# Reading an Interface Residue by Residue: A Two-Helix Binder on a RelE/ParE-Family Toxin

## The starting design and how it sits

The target is a bacterial toxin of the RelE/ParE family, the toxin half of a type II toxin-antitoxin system. Nothing here was tested in the lab: the structures and the effects on binding are all model predictions.

Target sequence: MTYRLEFTARSKAQLGKLPKNAQVRLAERIAALADDPRPPGSRKIKGHSDCYRIRWGDYRIVYTIVDKDLVVLVVCAGHRREVYERLASMEPTIRQLRREELD

Starting binder sequence: MLKIIEALQAIAIKALRKFLRYLRERSKGEGGEGESEEGRKIVTAGMMIIIRISDLLERLRREEEE

The binder is a small protein whose two helices, joined by a loop, lie against the target's helices and an edge strand. In helix 1, binder Glu6 pairs with target Arg4, the Gln9 side chain hydrogen-bonds to the backbone of target Leu5, Ile13 packs on Leu5, Ala31 and Ala34, and Arg17 pairs with Asp35. In helix 2, Met47 packs on target Ala27 and Ile30, Ile50 and Ile51 pack on Phe7, and Asp55 pairs with Lys12. So a greasy center is ringed by charge pairs.

Each design below changes the current baseline, the best design so far. Pause after each change and guess the outcome.

## The center: Leu5, Phe7 and the alanine-rich helix

The first design combines Gln9 to Trp and Ile50 to Met. Gln9 packs on target Leu5 and bonds to its backbone; Ile50 packs on Phe7. Binding strength for the Gln9 to Trp, Ile50 to Met variant seems far lower than the baseline's, by prediction, so the baseline stays. The model settles on no reliable placement, leaving no new contacts to read. Bulky Trp may not fit where Gln sat, but the pair is not separated.

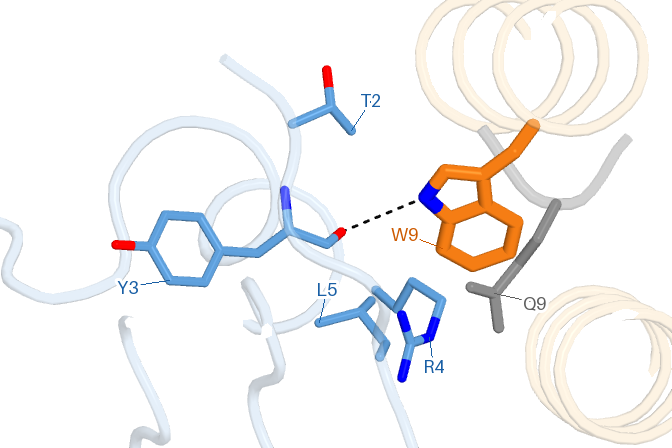
Gln9 to Trp near target Thr2, Tyr3, Arg4 and Leu5, with the old side chain gray, the new one orange and the target's residues blue. Only one of the repeated predictions is pictured each time, with dashes for its possible hydrogen bonds; some don't hold up in repeat predictions, and the text doesn't count them.

Next come Gln9 to Tyr, Met47 to Arg and Ser54 to Ile. Met47 packs on target Ala27 and Ile30, while Ser54 only grazes Leu5, Glu6 and Phe7. For this triple variant, we'd expect binding to be much weaker than the baseline's, which is kept. Again the predicted pose is unreliable. A charged Arg facing Ala27 and Ile30 is a plausible problem, though any of the three changes could contribute.

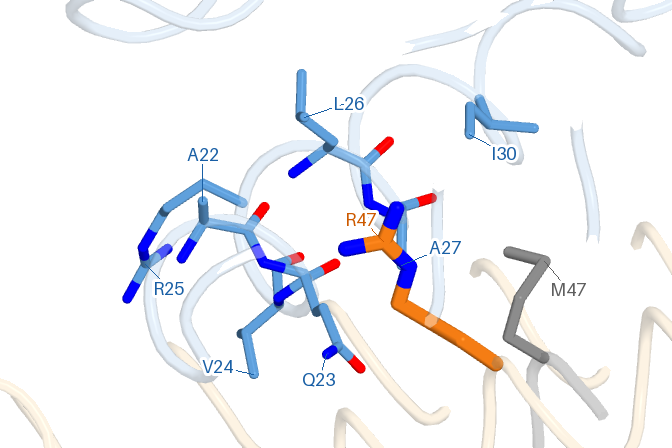
Met47 to Arg, laid onto the earlier design's pose, near target Ala22, Gln23, Val24, Arg25, Leu26, Ala27 and Ile30.

The third design puts Trp at two helix 1 positions: Glu6 to Trp and Ile13 to Trp. Glu6 packs on and pairs with target Arg4; Ile13 packs on Leu5, Ala31 and Ala34. Carrying both changes, the binder is predicted to form an interaction with the target that is far weaker than the baseline's, so the baseline holds. No trustworthy pose emerges. Trp cannot replace the acid's charge at position 6, and may be too large at 13.

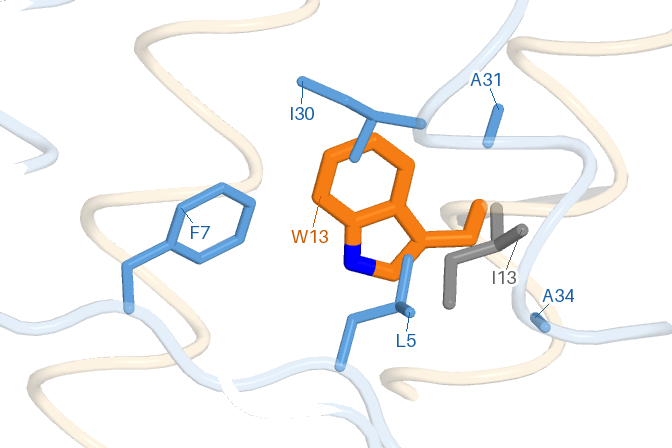
Ile13 to Trp near target Leu5, Phe7, Ile30, Ala31 and Ala34.

## The two ends: Val24 and Arg4

Now a single change early in helix 2: Arg40 to Gln. Arg40 packs on target Val24. What the Arg40 to Gln variant does to binding, relative to the baseline, is improve it, according to the model, and it becomes the new baseline. Gln40 still packs on Val24, so the listed contacts do not explain the gain. One possibility is that an uncharged side chain suits nonpolar Val24 better.

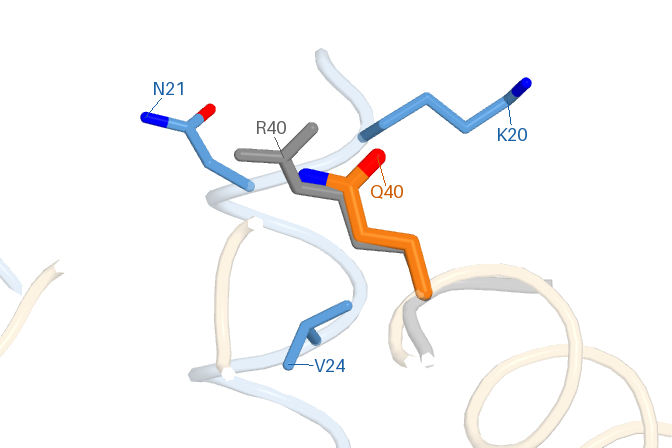
Arg40 to Gln near target Lys20, Asn21 and Val24.

At the other end of the interface, the next design makes Glu6 to Asp, near the start of helix 1, where Glu6 packs on target Arg4. With Glu6 to Asp, this binder is predicted to grip the target worse, and the baseline stands. Asp6 has a salt bridge with Arg4 but no longer packs on it, although binder Leu57 now does. The acid is one carbon shorter, which probably costs it reach.

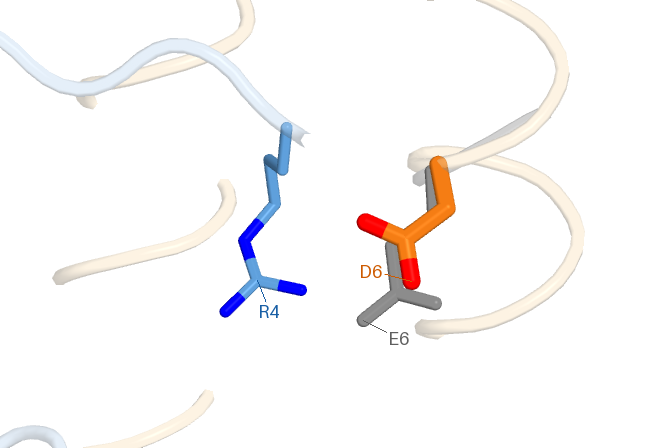
Glu6 to Asp near target Arg4.

Position 9 returns, this time alone: Gln9 to Met. The starting residue packs on target Leu5 and hydrogen-bonds to its backbone. Binding strength for the Gln9 to Met variant seems far lower than the baseline's in the model's estimate, so the change is dropped. The pose is again unreliable. Met is similar in length but lacks Gln's polar amide, which suggests that the hydrogen bond matters.

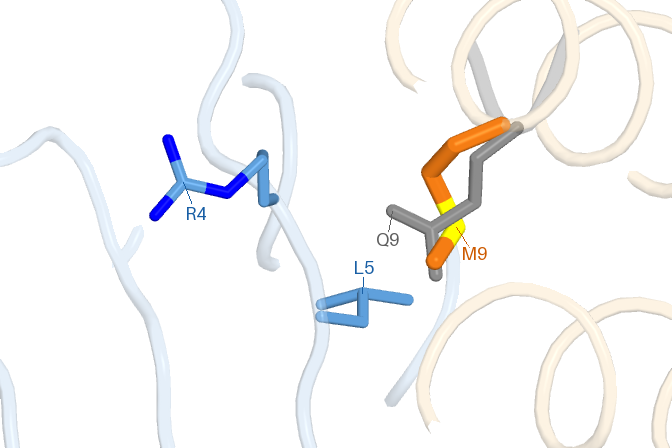
Gln9 to Met near target Arg4 and Leu5.

## The loop and the rim around Arg25

In the loop between the helices, Glu35 to Lys reverses a charge. Glu35 forms a salt bridge with target Arg25. For the Glu35 to Lys variant, we'd expect binding to be weaker than the baseline's, which remains in place. Lys35 makes no steady contact with the target, as might be expected of one positive charge facing another.

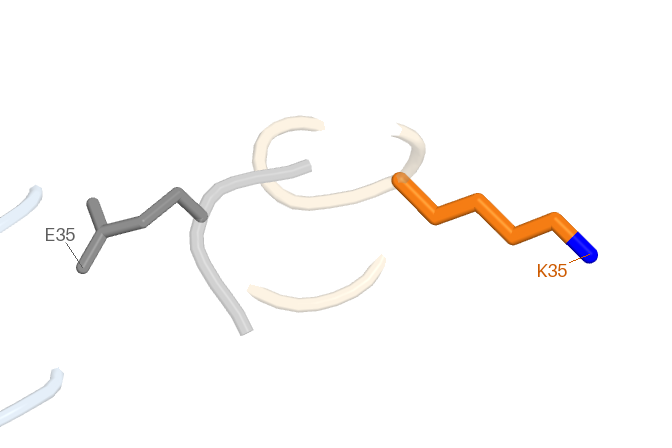
Glu35 to Lys, with the old binder laid onto the new pose and no target residue close enough to draw.

The next design joins Gly34 to Asn, in the loop, with Leu57 to Tyr, late in helix 2. Both original residues make only marginal contact, Gly34 with target Arg25 and Leu57 with Arg4. Carrying both changes, the binder forms an interaction with the target that is predicted to be stronger than the baseline's, and this design takes over as baseline. Asn34 has no steady contact, but Tyr57 packs on Arg4. Binder Glu58 now sits near target Glu6, a like charge, while Arg61 moves out of Arg4's range. Tyr's broad aromatic ring may help cover Arg4, though the two changes were not tested apart.

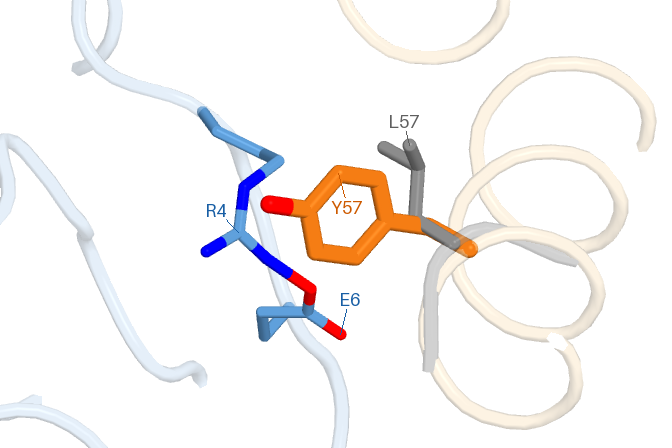
Leu57 to Tyr near target Arg4 and Glu6.

Three changes follow around Val24: Leu20 to Tyr in helix 1, Glu35 to Met in the loop and Thr44 to Ile in helix 2. Leu20 packs on target Glu28, Glu35 now lacks a steady contact, and Thr44 grazes Lys20 and Gln23. What this triple variant does to binding, relative to the baseline, is improve it, in the model's view, so all three changes are carried forward. Tyr20 packs on Val24 as well as Glu28, Ile44 packs on Lys20, Gln23 and Val24, and Met35 touches Val24 lightly. Binder Arg17 adds a salt bridge with Glu28 and Glu37 one with Lys20, while Arg24 gives up Glu28 and sits near Arg25. Greater nonpolar coverage of Val24 is a likely factor, but the credit is shared.

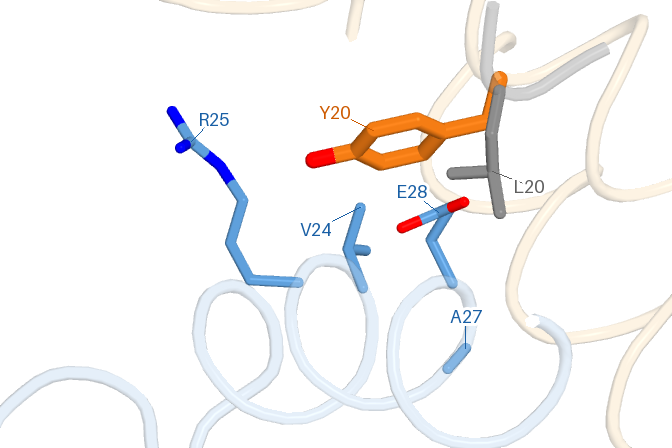
Leu20 to Tyr near target Val24, Arg25, Ala27 and Glu28.

Next, Glu33 to Phe, Gln40 to Asn and Met47 to Trp are made together. Glu33 grazes target Arg25, Gln40 packs on Val24, and Met47 packs on Ala27 and Ile30. With these three changes, this binder is predicted to grip the target worse, and the baseline is unchanged. Yet Phe33 packs on Arg25 and hydrogen-bonds to it through its own backbone, Asn40 adds Lys20, and Trp47 adds Phe7 and Leu15. Ser54 gains a hydrogen bond to Leu5's backbone. Against that, Ile44 loses Gln23 and Ile50 loses Phe7. These contacts do not clearly explain the result.

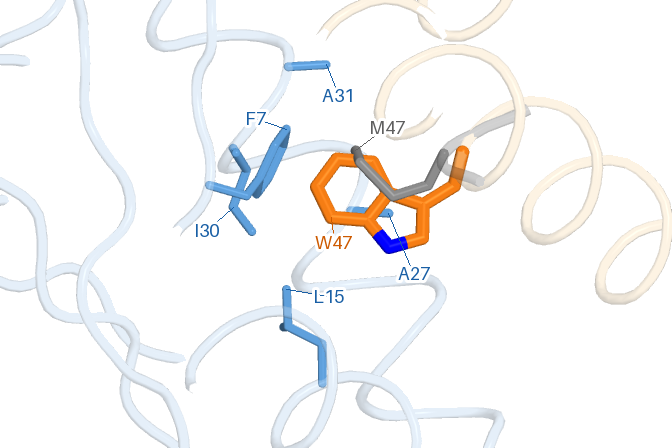
Met47 to Trp near target Phe7, Leu15, Ala27, Ile30 and Ala31.

## The charge pairs: Asp35, Glu28 and Lys12

Two charged positions change here: Arg17 to His in helix 1 and Asp55 to Glu in helix 2. Arg17 pairs with target Glu28 and Asp35 and packs on Ala31 and Ala32; Asp55 pairs with Lys12. Binding strength for the Arg17 to His, Asp55 to Glu variant seems lower than the baseline's, as modelled, so the baseline survives. Glu55 keeps its salt bridge. His17 keeps the alanine packing and hydrogen-bonds to Glu28 and to Ala31's backbone, but both of Arg17's salt bridges are gone. His is often uncharged, so lost charge pairing is a reasonable suspect.

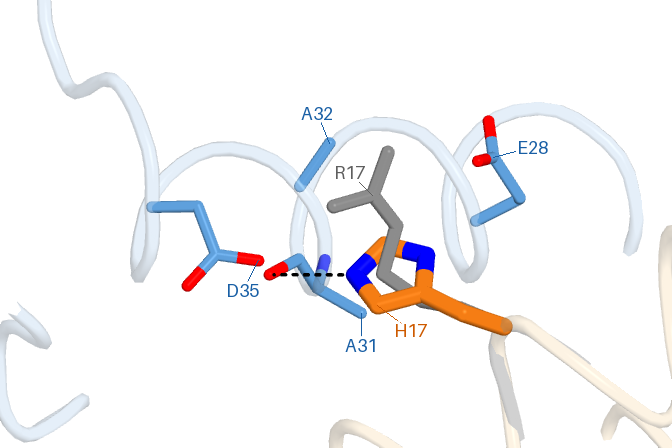
Arg17 to His near target Glu28, Ala31, Ala32 and Asp35.

The next design spans both helices with Gln9 to Lys, Gln40 to Trp and Ser54 to Met. Gln9 bonds to target Leu5's backbone, Gln40 packs on Val24, and Ser54 packs on Glu6 and Phe7. For this triple variant, we'd expect binding to be far weaker than the baseline's, and none of it is kept. The model gives no dependable pose. Losing Gln9 is a plausible contributor, since Met alone there had a similar predicted effect, but the other two changes are untested singly.

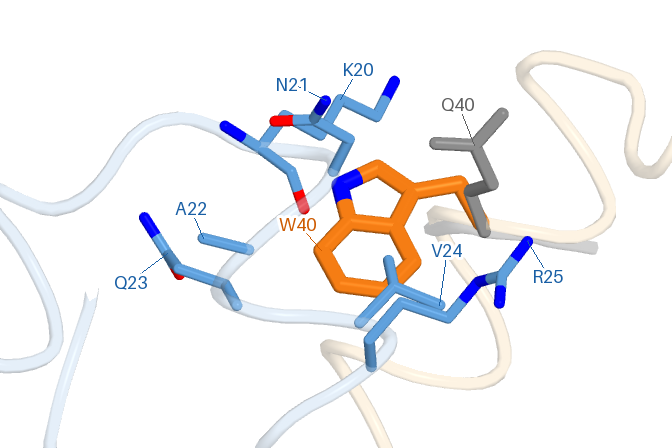
Gln40 to Trp, laid onto the earlier design's pose, near target Lys20, Asn21, Ala22, Gln23, Val24 and Arg25.

## Helix 2, from the greasy middle to the Glu6 edge

Three helix 2 residues change together: Ile44 to Leu, Met47 to Phe and Ser54 to Ala. Ile44 packs on target Lys20, Gln23 and Val24, Met47 on Ala27 and Ile30, and Ser54 on Glu6 and Phe7. Carrying all three, the binder forms an interaction with the target that is predicted to match the baseline's, which is retained. Phe47 adds Phe7 and Leu15, and Ala54 keeps its contacts. Leu44 loses Lys20, as does Glu37, and Ile50 loses Phe7. The gains and losses may simply offset each other.

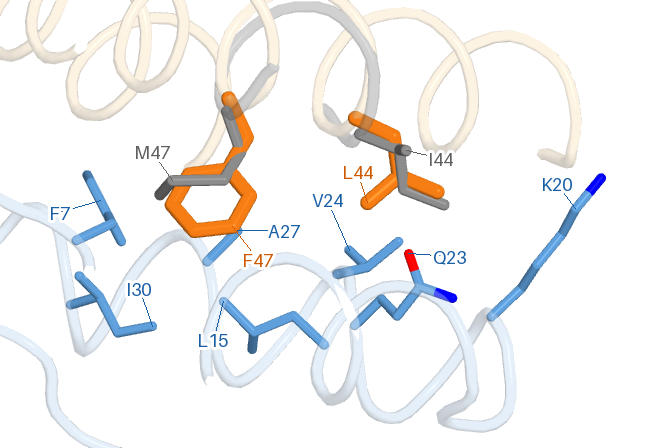
Met47 to Phe and Ile44 to Leu near target Phe7, Leu15, Lys20, Gln23, Val24, Ala27 and Ile30.

Near the end of helix 2, Arg61 to Lys swaps one positive side chain for another. Arg61 only skims target Glu100 and Glu101. What the Arg61 to Lys variant does to binding, relative to the baseline, is essentially nothing by prediction, and the baseline remains. Lys61 sits near Arg4, a like charge, and binder Glu58 packs on target Glu6. With charge conserved and contact so light, little change is unsurprising.

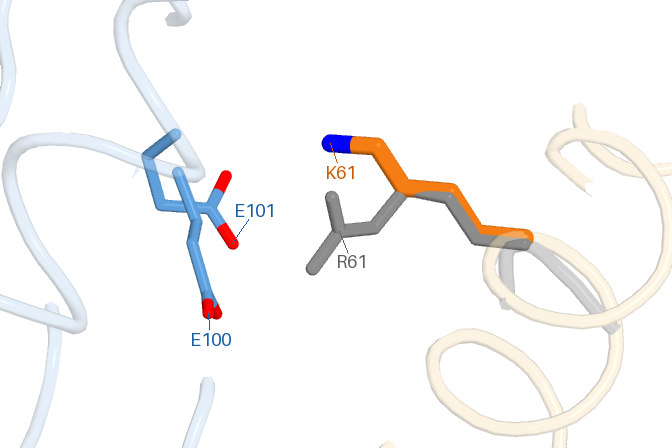
Arg61 to Lys near target Glu100 and Glu101.

One turn earlier, Glu58 to Asn removes a negative charge that sits near target Glu6. With Glu58 to Asn, this binder is predicted to grip the target about the same, so the baseline continues. Asn58 hydrogen-bonds to Glu6, and Ser54 gains a bond to Leu5's backbone. The contacts look better, but the prediction shows no benefit; this edge may contribute little.

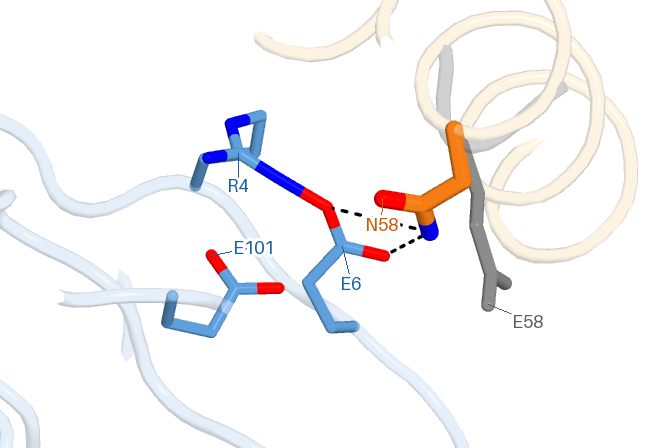
Glu58 to Asn near target Arg4, Glu6 and Glu101.

## Back across the Val24 rim, Lys12 and the core

Now Tyr20 to Ala, Arg24 to Gln and Met35 to Leu are combined. Tyr20 packs on target Val24 and Glu28, Arg24 lies near Arg25, and Met35 brushes Val24. Binding strength for this triple variant seems lower than the baseline's, again by prediction, and the baseline is kept. Ala20 reaches only Glu28, while Gln24 and Leu35 have no steady contact. The salt bridges from Arg17 to Glu28 and from Glu37 to Lys20 also disappear. Small Ala probably leaves Val24 less covered, but the changes are not separated.

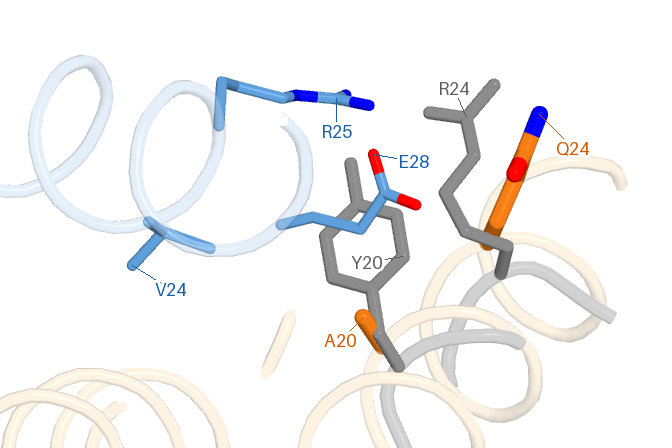
Tyr20 to Ala and Arg24 to Gln near target Val24, Arg25 and Glu28.

Asp55 to Glu returns, now with Glu58 to Lys. Asp55 pairs with target Lys12, and Glu58 sits near Glu6. For the Asp55 to Glu, Glu58 to Lys variant, we'd expect binding to be on par with the baseline's, which is not replaced. Glu55 pairs with and packs on Lys12; Lys58 packs on Glu6 and hydrogen-bonds to Phe7's backbone. Both acids can pair with Lys12, which may be why the longer one is tolerated.

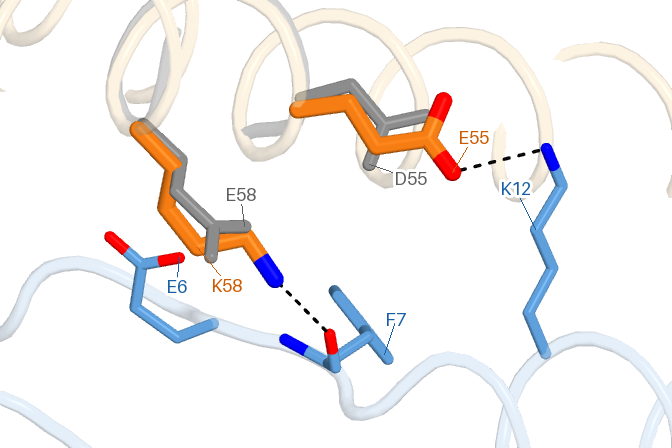
Glu58 to Lys and Asp55 to Glu near target Glu6, Phe7 and Lys12.

A single change in mid-helix 2 follows: Met47 to Glu. Met47 packs on target Ala27 and Ile30. Carrying Met47 to Glu, the binder forms an interaction with the target that is predicted to be far weaker than the baseline's, so Met47 stays. No reliable pose is found. A negative charge is a poor match for these nonpolar neighbors.

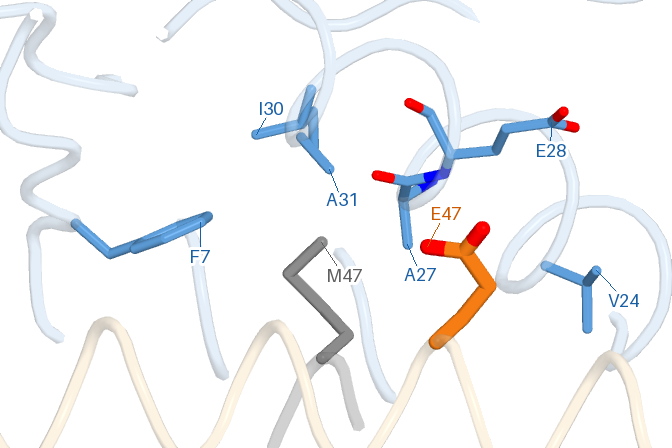
Met47 to Glu near target Phe7, Val24, Ala27, Glu28, Ile30 and Ala31.

## The best design and what this target wants

The best design is the one that introduced Tyr20, Met35 and Ile44, on top of Gln40, Asn34 and Tyr57. It is predicted to bind far better than the starting design.

Final binder sequence: MLKIIEALQAIAIKALRKFYRYLRERSKGEGGENMSEEGQKIVIAGMMIIIRISDLYERLRREEEE

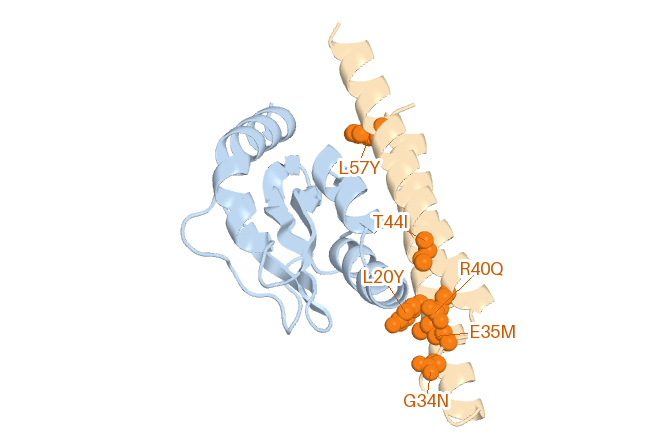
The whole final complex, with the target pale blue, the binder pale orange and the side chains that differ from the start shown as orange spheres.

The predictions favor a nonpolar center bordered by matched charges. Gln9 is the most sensitive position: no design that replaced it kept a reliable pose, and Met alone was enough to lose it. Position 47 needs a nonpolar side chain for target Ala27 and Ile30. Phe appears tolerable in combination, Trp is uncertain, and Glu is strongly disfavored. Ile13, Ile50 and Ile51 also line this center, though the first two changed only alongside other residues and Ile51 never did.

Around Val24, the predictions favor uncharged Gln at 40, and probably Tyr at 20 and Ile or Leu at 44. At the Arg4 end, they favor Glu over the shorter Asp at 6, with Tyr57 a likely help. Arg17 seems worth keeping opposite Glu28 and Asp35, and either acid appears to serve at 55 opposite Lys12. In the loop, avoid Lys at 35, near Arg25. Positions 58 and 61 look permissive, and so offer room for changes made for other reasons.